Researcher: The target is a DUF5348 domain-containing protein from Paenibacillus: MKSQIQVELEKLLPQIKRVTNMIKDAEEDWPAHFDRTNPDDLYLRIMFYQIQGKLDDVRRAIRSMVAPVLKEGVLFKRQNGRYELQDGTYFTSGESIEYLLEEPGEDSRWVSSRIEHNGEDYYLFGRMELPLQGLRVRIKDIPLWD

The starting binder is this antibody Fv: VH: QVQLQESGPGLVKPSETLSLTCTVSGFLISKSYWHWVRQAPGKGLEWLGVIDDKGRTAYNTPFTSRLTISVDTSKNQFSLKLSSVTAADTAVYYCARSRTDYFSHWGQGTLVTVSS VL: EIVLTQSPDFQSVTPKEKVTITCRASQSVGLALHWYQQKPDQSPKLLIKHADLLNSGIPSRFSGSGSGTDFTLTINSLEAEDAATYYCQQADRNGITFGQGTKLEIK

Folding the sequences together gives this model.
Amino acid sequence: MKSQIQVELEKLLPQIKRVTNMIKDAEEDWPAHFDRTNPDDLYLRIMFYQIQGKLDDVRRAIRSMVAPVLKEGVLFKRQNGRYELQDGTYFTSGESIEYLLEEPGEDSRWVSSRIEHNGEDYYLFGRMELPLQGLRVRIKDIPLWD
Amino acid sequence: QVQLQESGPGLVKPSETLSLTCTVSGFLISKSYWHWVRQAPGKGLEWLGVIDDKGRTAYNTPFTSRLTISVDTSKNQFSLKLSSVTAADTAVYYCARSRTDYFSHWGQGTLVTVSS
Amino acid sequence: EIVLTQSPDFQSVTPKEKVTITCRASQSVGLALHWYQQKPDQSPKLLIKHADLLNSGIPSRFSGSGSGTDFTLTINSLEAEDAATYYCQQADRNGITFGQGTKLEIK
Repeated sequence: MKSQIQVELEKLLPQIKRVTNMIKDAEEDWPAHFDRTNPDDLYLRIMFYQIQGKLDDVRRAIRSMVAPVLKEGVLFKRQNGRYELQDGTYFTSGESIEYLLEEPGEDSRWVSSRIEHNGEDYYLFGRMELPLQGLRVRIKDIPLWD
Repeated sequence: QVQLQESGPGLVKPSETLSLTCTVSGFLISKSYWHWVRQAPGKGLEWLGVIDDKGRTAYNTPFTSRLTISVDTSKNQFSLKLSSVTAADTAVYYCARSRTDYFSHWGQGTLVTVSS
Repeated sequence: EIVLTQSPDFQSVTPKEKVTITCRASQSVGLALHWYQQKPDQSPKLLIKHADLLNSGIPSRFSGSGSGTDFTLTINSLEAEDAATYYCQQADRNGITFGQGTKLEIK
């Protein structure tokens, strides 16, 4: 069942990419495609933009889920305030990361997240209370443009 | 409207470095991918590599040891350097823009001849 | 690396006829196949994106079809200005490749 679900999700990627590109193309030259004096056209423009954003989120989630693990390790904080892996890989604000969440009495699980900075320290988006020092993490192999 | 224009020397000696610049006008160099593509006389199109507005690059495999693509956002330009050229590098060189995986805008092309 | 093979390499055609050009990919590219027209001494021009989406400003006599490995560009009623070389193109995680080109000439 889980493998069948992954296959069906991957089949959506080409169609999602196609539709999101259509919307982005129309937005780039929107006066040629939407009549600014027509409230229904402006409504469609706004709705297309919102839907395209949600579809991009779905596409990125599917790609992240199926991407192979590029590297895995334990974070440690350097003197310069950045967190690194043993091989010198470091993270900056906005970078995607997956971490192993271990809580007493619960099954351990990999969680997809990103690293942010609040002006004082780096943290996991949505989980500022989780210490990064000693956290087991992994990086997925996601291409630059795909 | 977006325009791309290649510039640089039209003649390069063998073993030297081919250097070209693409000037982008009508659009800032942000949120797009900027490519170099070449075409040898009478031949097809060959993708060389790409750079984004943050300076991240990807190069076509045969060129990984000789090719450097760079971006200068303050000048709204990106550049190509191809080292150790031979006659096989004689081609029309195009710069091109993509937002994703197809080329929406192309420069006019510039012929670079590698000859003694 | 994904290899794109076009057929035919060249074709001499009569105006008003239907022209079909094919592109075969060595591996599936889904819908991510794009078509360009290049006239002598000009830059390539985007015709079709994502297999079948006509680019803005391109005449409706041009159409595309296919998915996976087999794709077709069709010119339903050839015009004299359609004499050009046509290329298919794909992009994947390893890079971008083009077909070898199909040259159309007017009889």

Where do they meet?

Modeller: Mainly along a target helix bearing Lys17, Arg18, Asn21, Asp25 and Glu28, and at the target's tail, around Leu144 and Trp145. All structures and binding changes here are computed predictions, not measurements. HC and LC mark the antibody's heavy and light chains, each numbered sequentially; unmarked residues are the target's.

Researcher: What does HC Arg99→Asp do?

Modeller: This CDR-H3 arginine lies against Lys24 and forms salt bridges with Asp25 and Glu28. The mutation is predicted to impair binding and is dropped. No reliable pose emerges, but those acids probably repel aspartate.

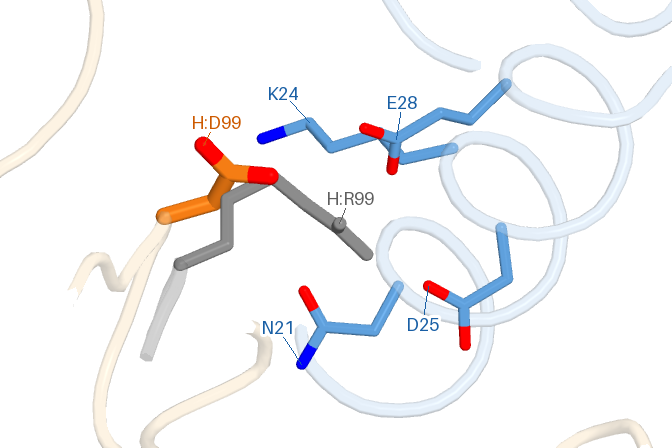
HC Arg99→Asp near Lys24, Asp25 and Glu28, with the old side chain gray, the new orange and target residues blue. Here and below, any dashes link polar atoms that lie close in one sampled model; the discussion ignores those that don't recur across predictions.

Researcher: And HC Asp101→Pro?

Modeller: The aspartate, also in CDR-H3, pairs with Lys17. Proline comes out behind in the prediction, so the starting design stays. Its placement is uncertain, but it removes the charge and may distort the loop.

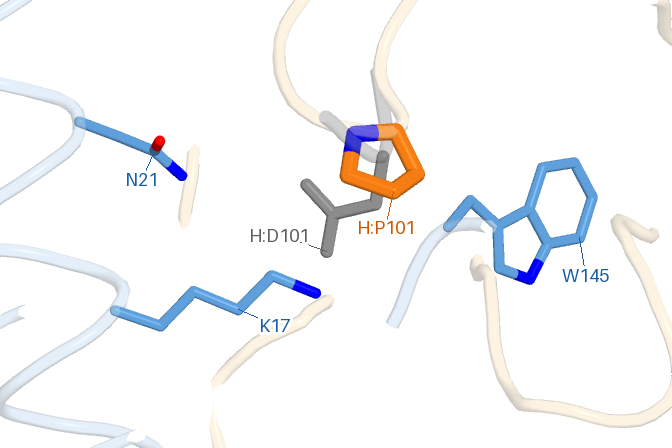
HC Asp101→Pro laid onto the earlier pose, near Lys17, Asn21 and Trp145.

Researcher: What about HC Thr100→Ser?

Modeller: This CDR-H3 threonine rests against Asn21 and hydrogen-bonds to it. Serine brings a predicted gain and is kept. The hydrogen bond survives without the packing, suggesting that the hydroxyl is useful while the methyl group fits less comfortably.

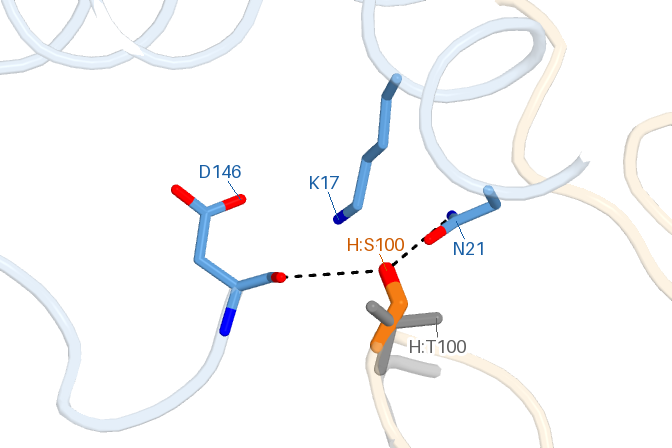
HC Thr100→Ser with Lys17, Asn21 and Asp146.

Researcher: Suppose HC Tyr33→Ile comes with LC Leu53→Val, LC Arg93→Gly and LC Ile96→Trp?

Modeller: HC Tyr33 hydrogen-bonds to Leu144's backbone and, like LC Ile96, contacts Trp145. LC Leu53 covers Arg18 and Met22, while LC Arg93 reaches Asp141 and Pro143. The design is far less likely to bind, by the model, and is discarded. It has no dependable pose; reshaping Trp145's surroundings may contribute, but no mutation is isolated.

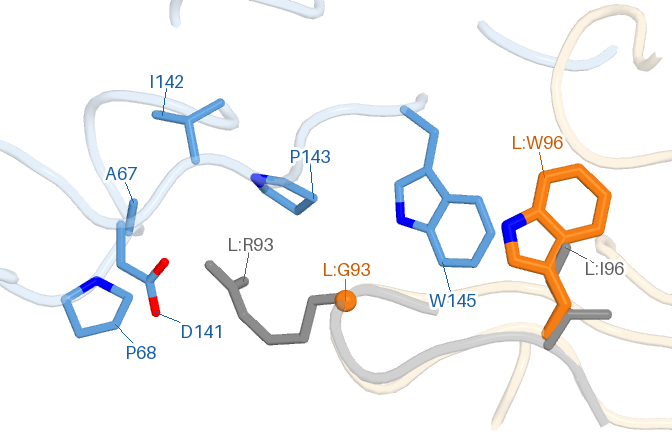
LC Arg93→Gly and LC Ile96→Trp laid onto the earlier pose, near Asp141, Pro143 and Trp145.

Researcher: How does LC Leu53→Trp fare?

Modeller: That is the CDR-L2 leucine over Arg18 and Met22. The predicted loss is large, so leucine stays. The antibody is not placed with confidence, perhaps because an indole is too bulky against the helix.

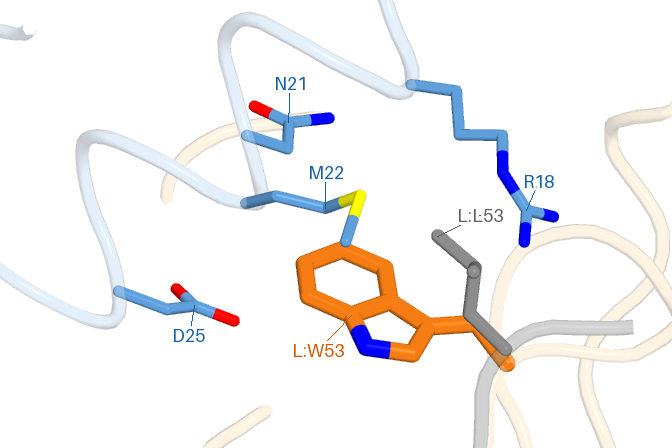
LC Leu53→Trp beside Arg18, Asn21, Met22 and Asp25.

Researcher: What of HC Tyr33→Trp, HC Arg99→Ser, HC Ser100→Trp and LC Gly95→Ser together?

Modeller: The HC residues meet the tail, the helix acids and Asn21, respectively, and LC Gly95 grazes Trp145. This combination falls far behind in the prediction and is dropped. With no settled pose, crowding by the tryptophans and lost salt bridges are only possible explanations.

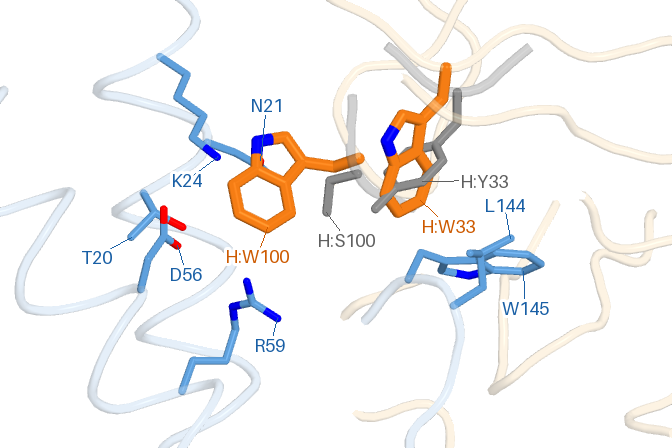
HC Ser100→Trp and HC Tyr33→Trp with Asn21, Lys24, Leu144 and Trp145.

Researcher: And HC Asp52→Phe?

Modeller: This CDR-H2 aspartate only brushes Leu144. Phenylalanine is predicted to impair binding severely and is rejected. The complex is poorly defined; despite the hydrophobic neighbour, there may be no room for a ring.

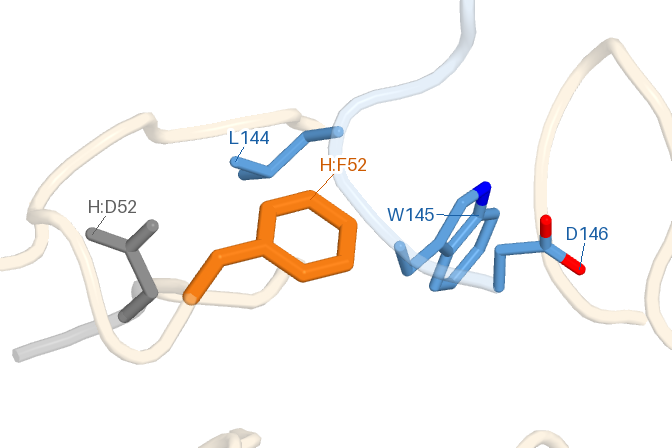
HC Asp52→Phe laid onto the earlier pose, beside Leu144, Trp145 and Asp146.

Researcher: What happens with LC Arg93→Thr?

Modeller: The CDR-L3 arginine hydrogen-bonds to Asp141's backbone and leans on Pro143. Threonine gives a predicted loss, so arginine remains. Pro143 is still contacted, but the hydrogen bond disappears, presumably beyond the shorter side chain's reach.

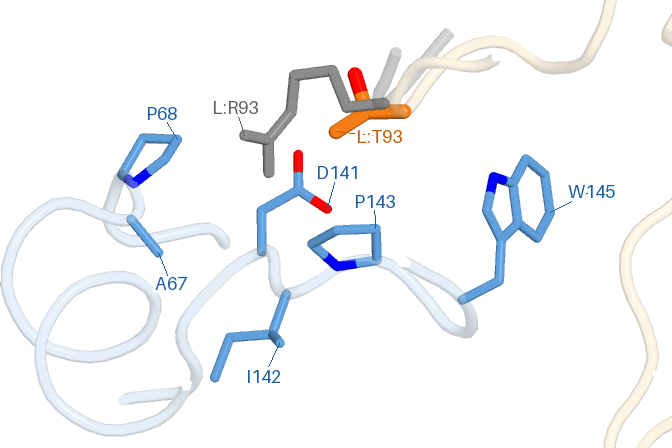
LC Arg93→Thr near Pro68, Asp141 and Pro143.

Researcher: How about HC Val50→Met, HC Ala58→Met, LC Arg93→Phe and LC Ile96→Tyr?

Modeller: All face the tail: HC Val50 and LC Ile96 contact Trp145, HC Ala58 skims Leu144, and LC Arg93 meets Asp141 and Pro143. By the model, this design is much less likely to bind, and it is set aside. No clear pose results; collectively, the replacements may overfill the space around the tail.

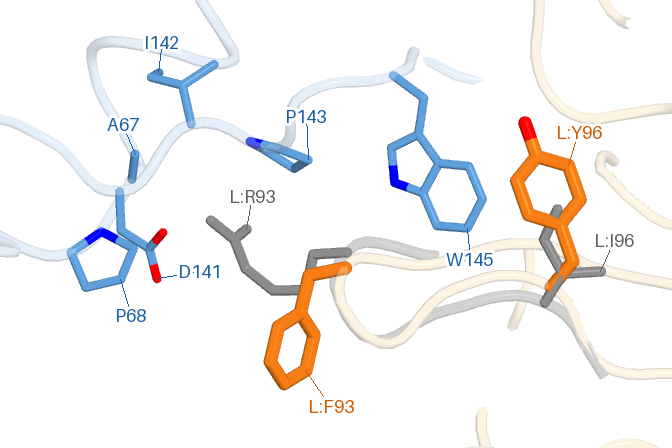
LC Arg93→Phe and LC Ile96→Tyr laid onto the earlier pose, near Asp141, Pro143 and Trp145.

Researcher: What does HC Arg97→Ser do?

Modeller: This CDR-H3 arginine forms a salt bridge with Glu28. Replacing it causes a large predicted loss, so it stays. The new geometry is uncertain, but serine cannot supply that charge pair, which probably anchors the loop.

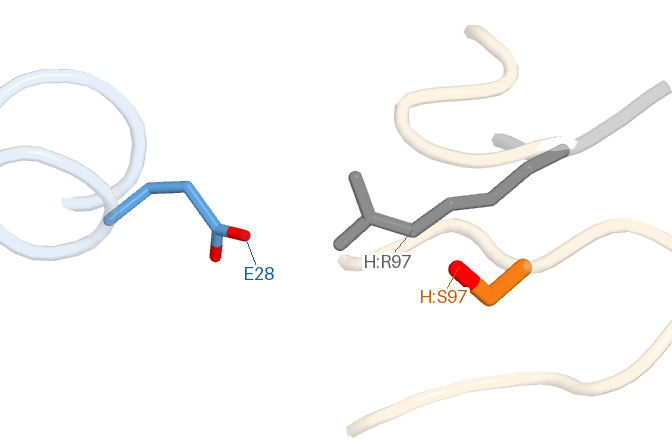
HC Arg97→Ser with Glu28.

Researcher: And HC Ser104→Arg?

Modeller: That CDR-H3 serine has no consistent target contact. Arginine is predicted to improve binding, giving the best design so far. It forms salt bridges with Asp25, Glu28 and Asp29, while HC Asp52 settles against Leu144. A long, positive side chain seems well matched to this acidic patch.

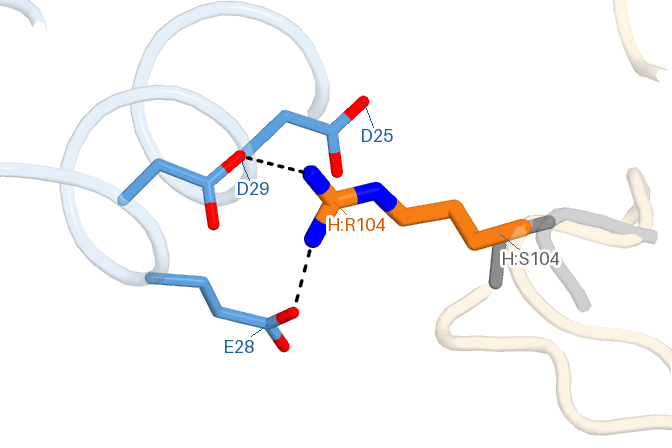
HC Ser104→Arg with Asp25, Glu28 and Asp29.

Researcher: What about HC Arg99→Lys?

Modeller: The arginine now lies against Lys24 and pairs with Glu28. Lysine comes out far behind in the prediction and is dropped. It scarcely reaches Glu28, suggesting that hydrogen-bond geometry matters more here than charge alone.

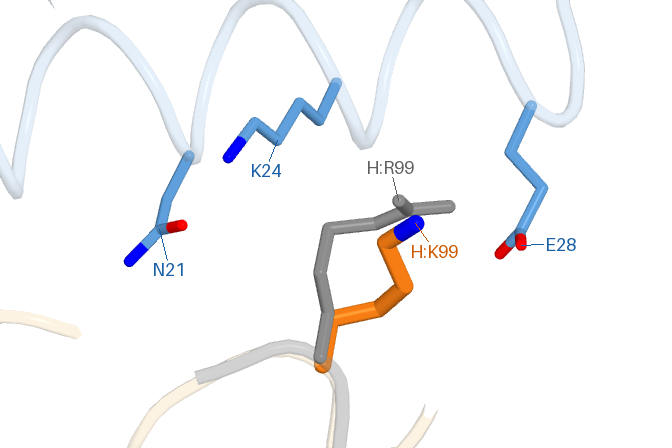
HC Arg99→Lys near Asn21, Lys24 and Glu28.

Researcher: And HC Asp52→Asn with HC Arg56→Gly?

Modeller: Both CDR-H2 residues rest against Leu144. Predicted binding is essentially unchanged, and neither mutation is kept. Both replacements merely graze Leu144, so that packing appears dispensable.

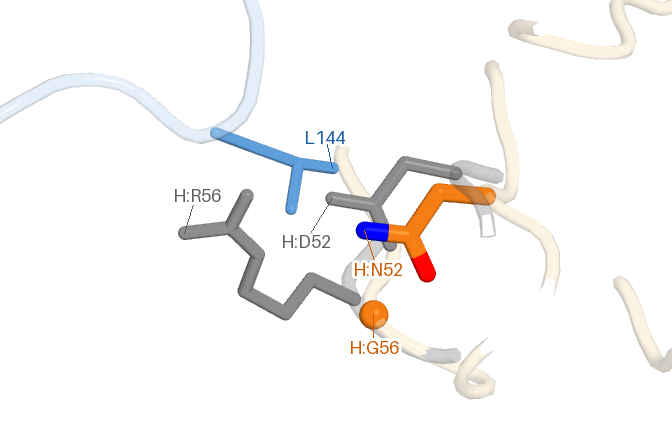
HC Asp52→Asn and HC Arg56→Gly beside Leu144.

Researcher: What comes of HC His35→Ile, HC Arg99→Asp, LC Asp92→Tyr and LC Gly95→Tyr?

Modeller: HC His35 has no lasting contact, and HC Arg99 meets Lys24 and Glu28. LC Asp92's backbone hydrogen-bonds to Trp145, which LC Gly95 brushes. A large predicted loss rules the set out. There is no trustworthy pose. HC Asp99 is unfavorable alone in the starting design, but the others may add to the damage.

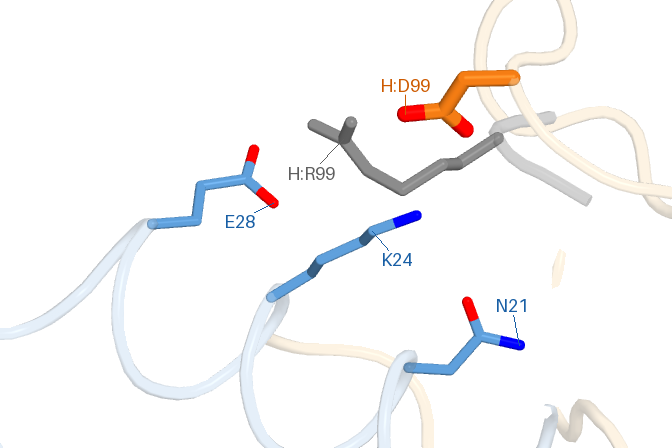
HC Arg99→Asp near Asn21, Lys24 and Glu28.

Researcher: How about HC Asp52→Asn with HC Arg99→Asn?

Modeller: The aspartate contacts Leu144; the arginine, Lys24 and Glu28. The pair comes out ahead in the prediction, and both carry forward. HC Asn99 hydrogen-bonds to Glu28, while HC Asn52 only skims Leu144. Elsewhere, HC Lys54 and HC Arg56 gain hydrogen bonds to the backbones of Ser93 and Tyr90, respectively. That wider footprint may explain the gain, though neither mutation can take sole credit.

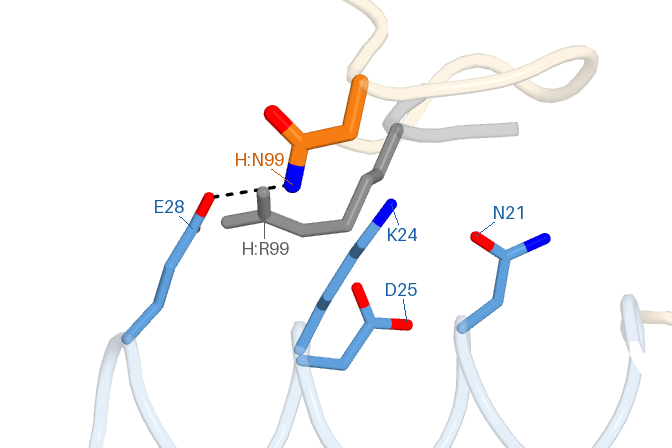
HC Arg99→Asn with Asn21, Lys24, Asp25 and Glu28.

Researcher: What of HC Val50→Ala, HC Asn99→Lys, HC Ser100→Leu and LC Leu31→Met?

Modeller: The HC residues meet Trp145, Glu28 and Asn21, respectively, and LC Leu31 covers Pro14 and Gln15. The set is predicted to impair binding greatly and is discarded. HC Lys99 and HC Leu100 lie against Lys24 and Asn21 without the old hydrogen bonds, HC Ala50 only grazes the tail, and LC Met31 brushes Arg18. CDR-H2 trades Tyr90 and Ser93 for tail contacts. Lost hydrogen bonds and looser packing probably share the blame.

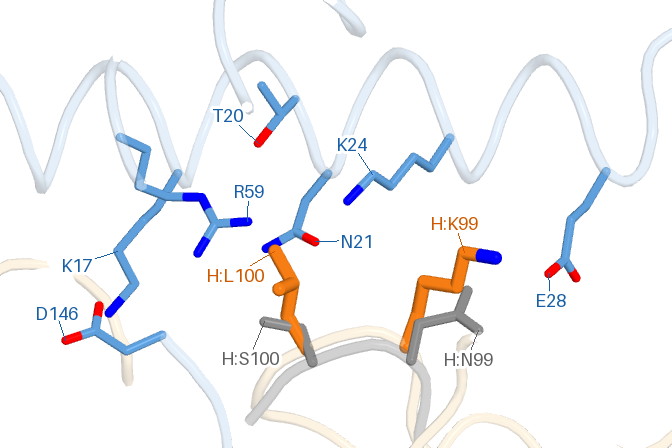
HC Ser100→Leu and HC Asn99→Lys near Asn21, Lys24 and Glu28.

Researcher: And LC Gly30→Asn, LC Ala32→Ser, LC Ala51→Val and LC Ala91→Gly?

Modeller: LC Gly30 skims Pro14 and LC Ala91 rests on Trp145; the others make no regular contact. This design is more likely to bind, by the model, and is kept. LC Asn30 sits against Pro14, LC Ser32 grazes Lys17, LC Val51 still lacks a stable contact, and LC Gly91's backbone hydrogen-bonds to Trp145. Together these may outweigh what is lost: HC Lys54's bond to Ser93, and LC Arg93's contacts with Pro68 and Asp141.

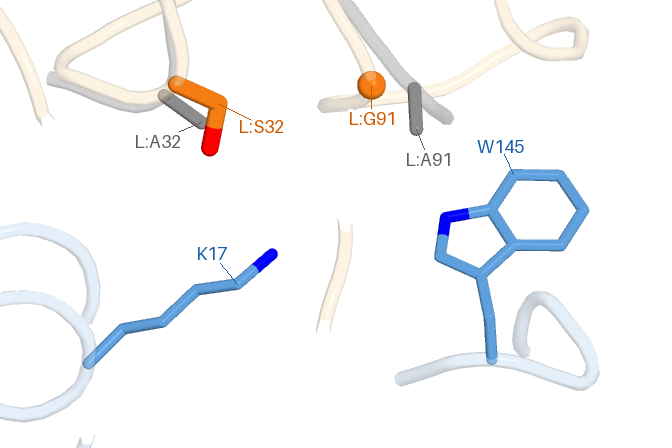
LC Ala91→Gly and LC Ala32→Ser with Lys17 and Trp145.

Researcher: Which design is best overall?

Modeller: That one, far ahead of the start in the prediction and with a confidently modelled interface. It carries HC Asn52, Asn99, Ser100 and Arg104, plus LC Asn30, Ser32, Val51 and Gly91: VH: QVQLQESGPGLVKPSETLSLTCTVSGFLISKSYWHWVRQAPGKGLEWLGVINDKGRTAYNTPFTSRLTISVDTSKNQFSLKLSSVTAADTAVYYCARSNSDYFRHWGQGTLVTVSS VL: EIVLTQSPDFQSVTPKEKVTITCRASQSVNLSLHWYQQKPDQSPKLLIKHVDLLNSGIPSRFSGSGSGTDFTLTINSLEAEDAATYYCQQGDRNGITFGQGTKLEIK

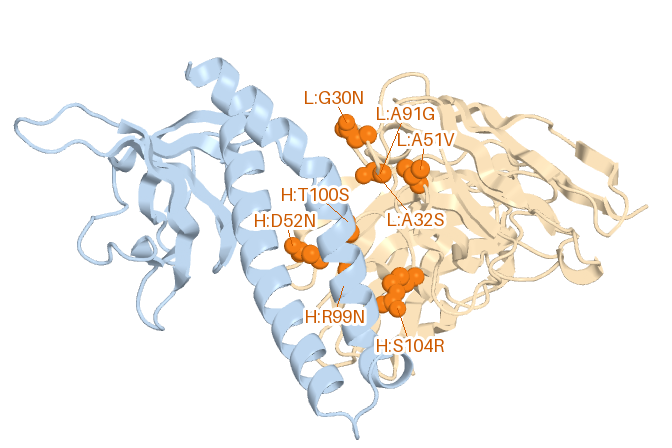
The final complex, with the target pale blue, the binder pale orange and side chains differing from the start as orange spheres.

Researcher: So what does this target want?

Modeller: The predictions favor complementary charges along the helix: HC Arg97, HC Arg104 and LC Lys49 at the Asp25–Glu28 patch, HC Asp101 opposite Lys17, and LC Asp52 opposite Arg18. Compact hydrogen-bonding groups also suit it, with HC Ser100 at Asn21 and, alongside HC Asn52, HC Asn99 at Glu28. LC Leu31 and LC Leu53 supply medium-sized hydrophobic packing.

At the tail, they favor preserving the aromatic and aliphatic lining around Trp145, made of HC Tyr33, HC Trp47, HC Val50 and LC Ile96, with a backbone hydrogen bond from CDR-L3.

They disfavor aspartate or lysine at HC 99, bulky rings at HC 52 or LC 53, and giving up the salt bridges at HC 97 or HC 101. Every combination that alters that lining also fares poorly, though the individual causes remain unresolved.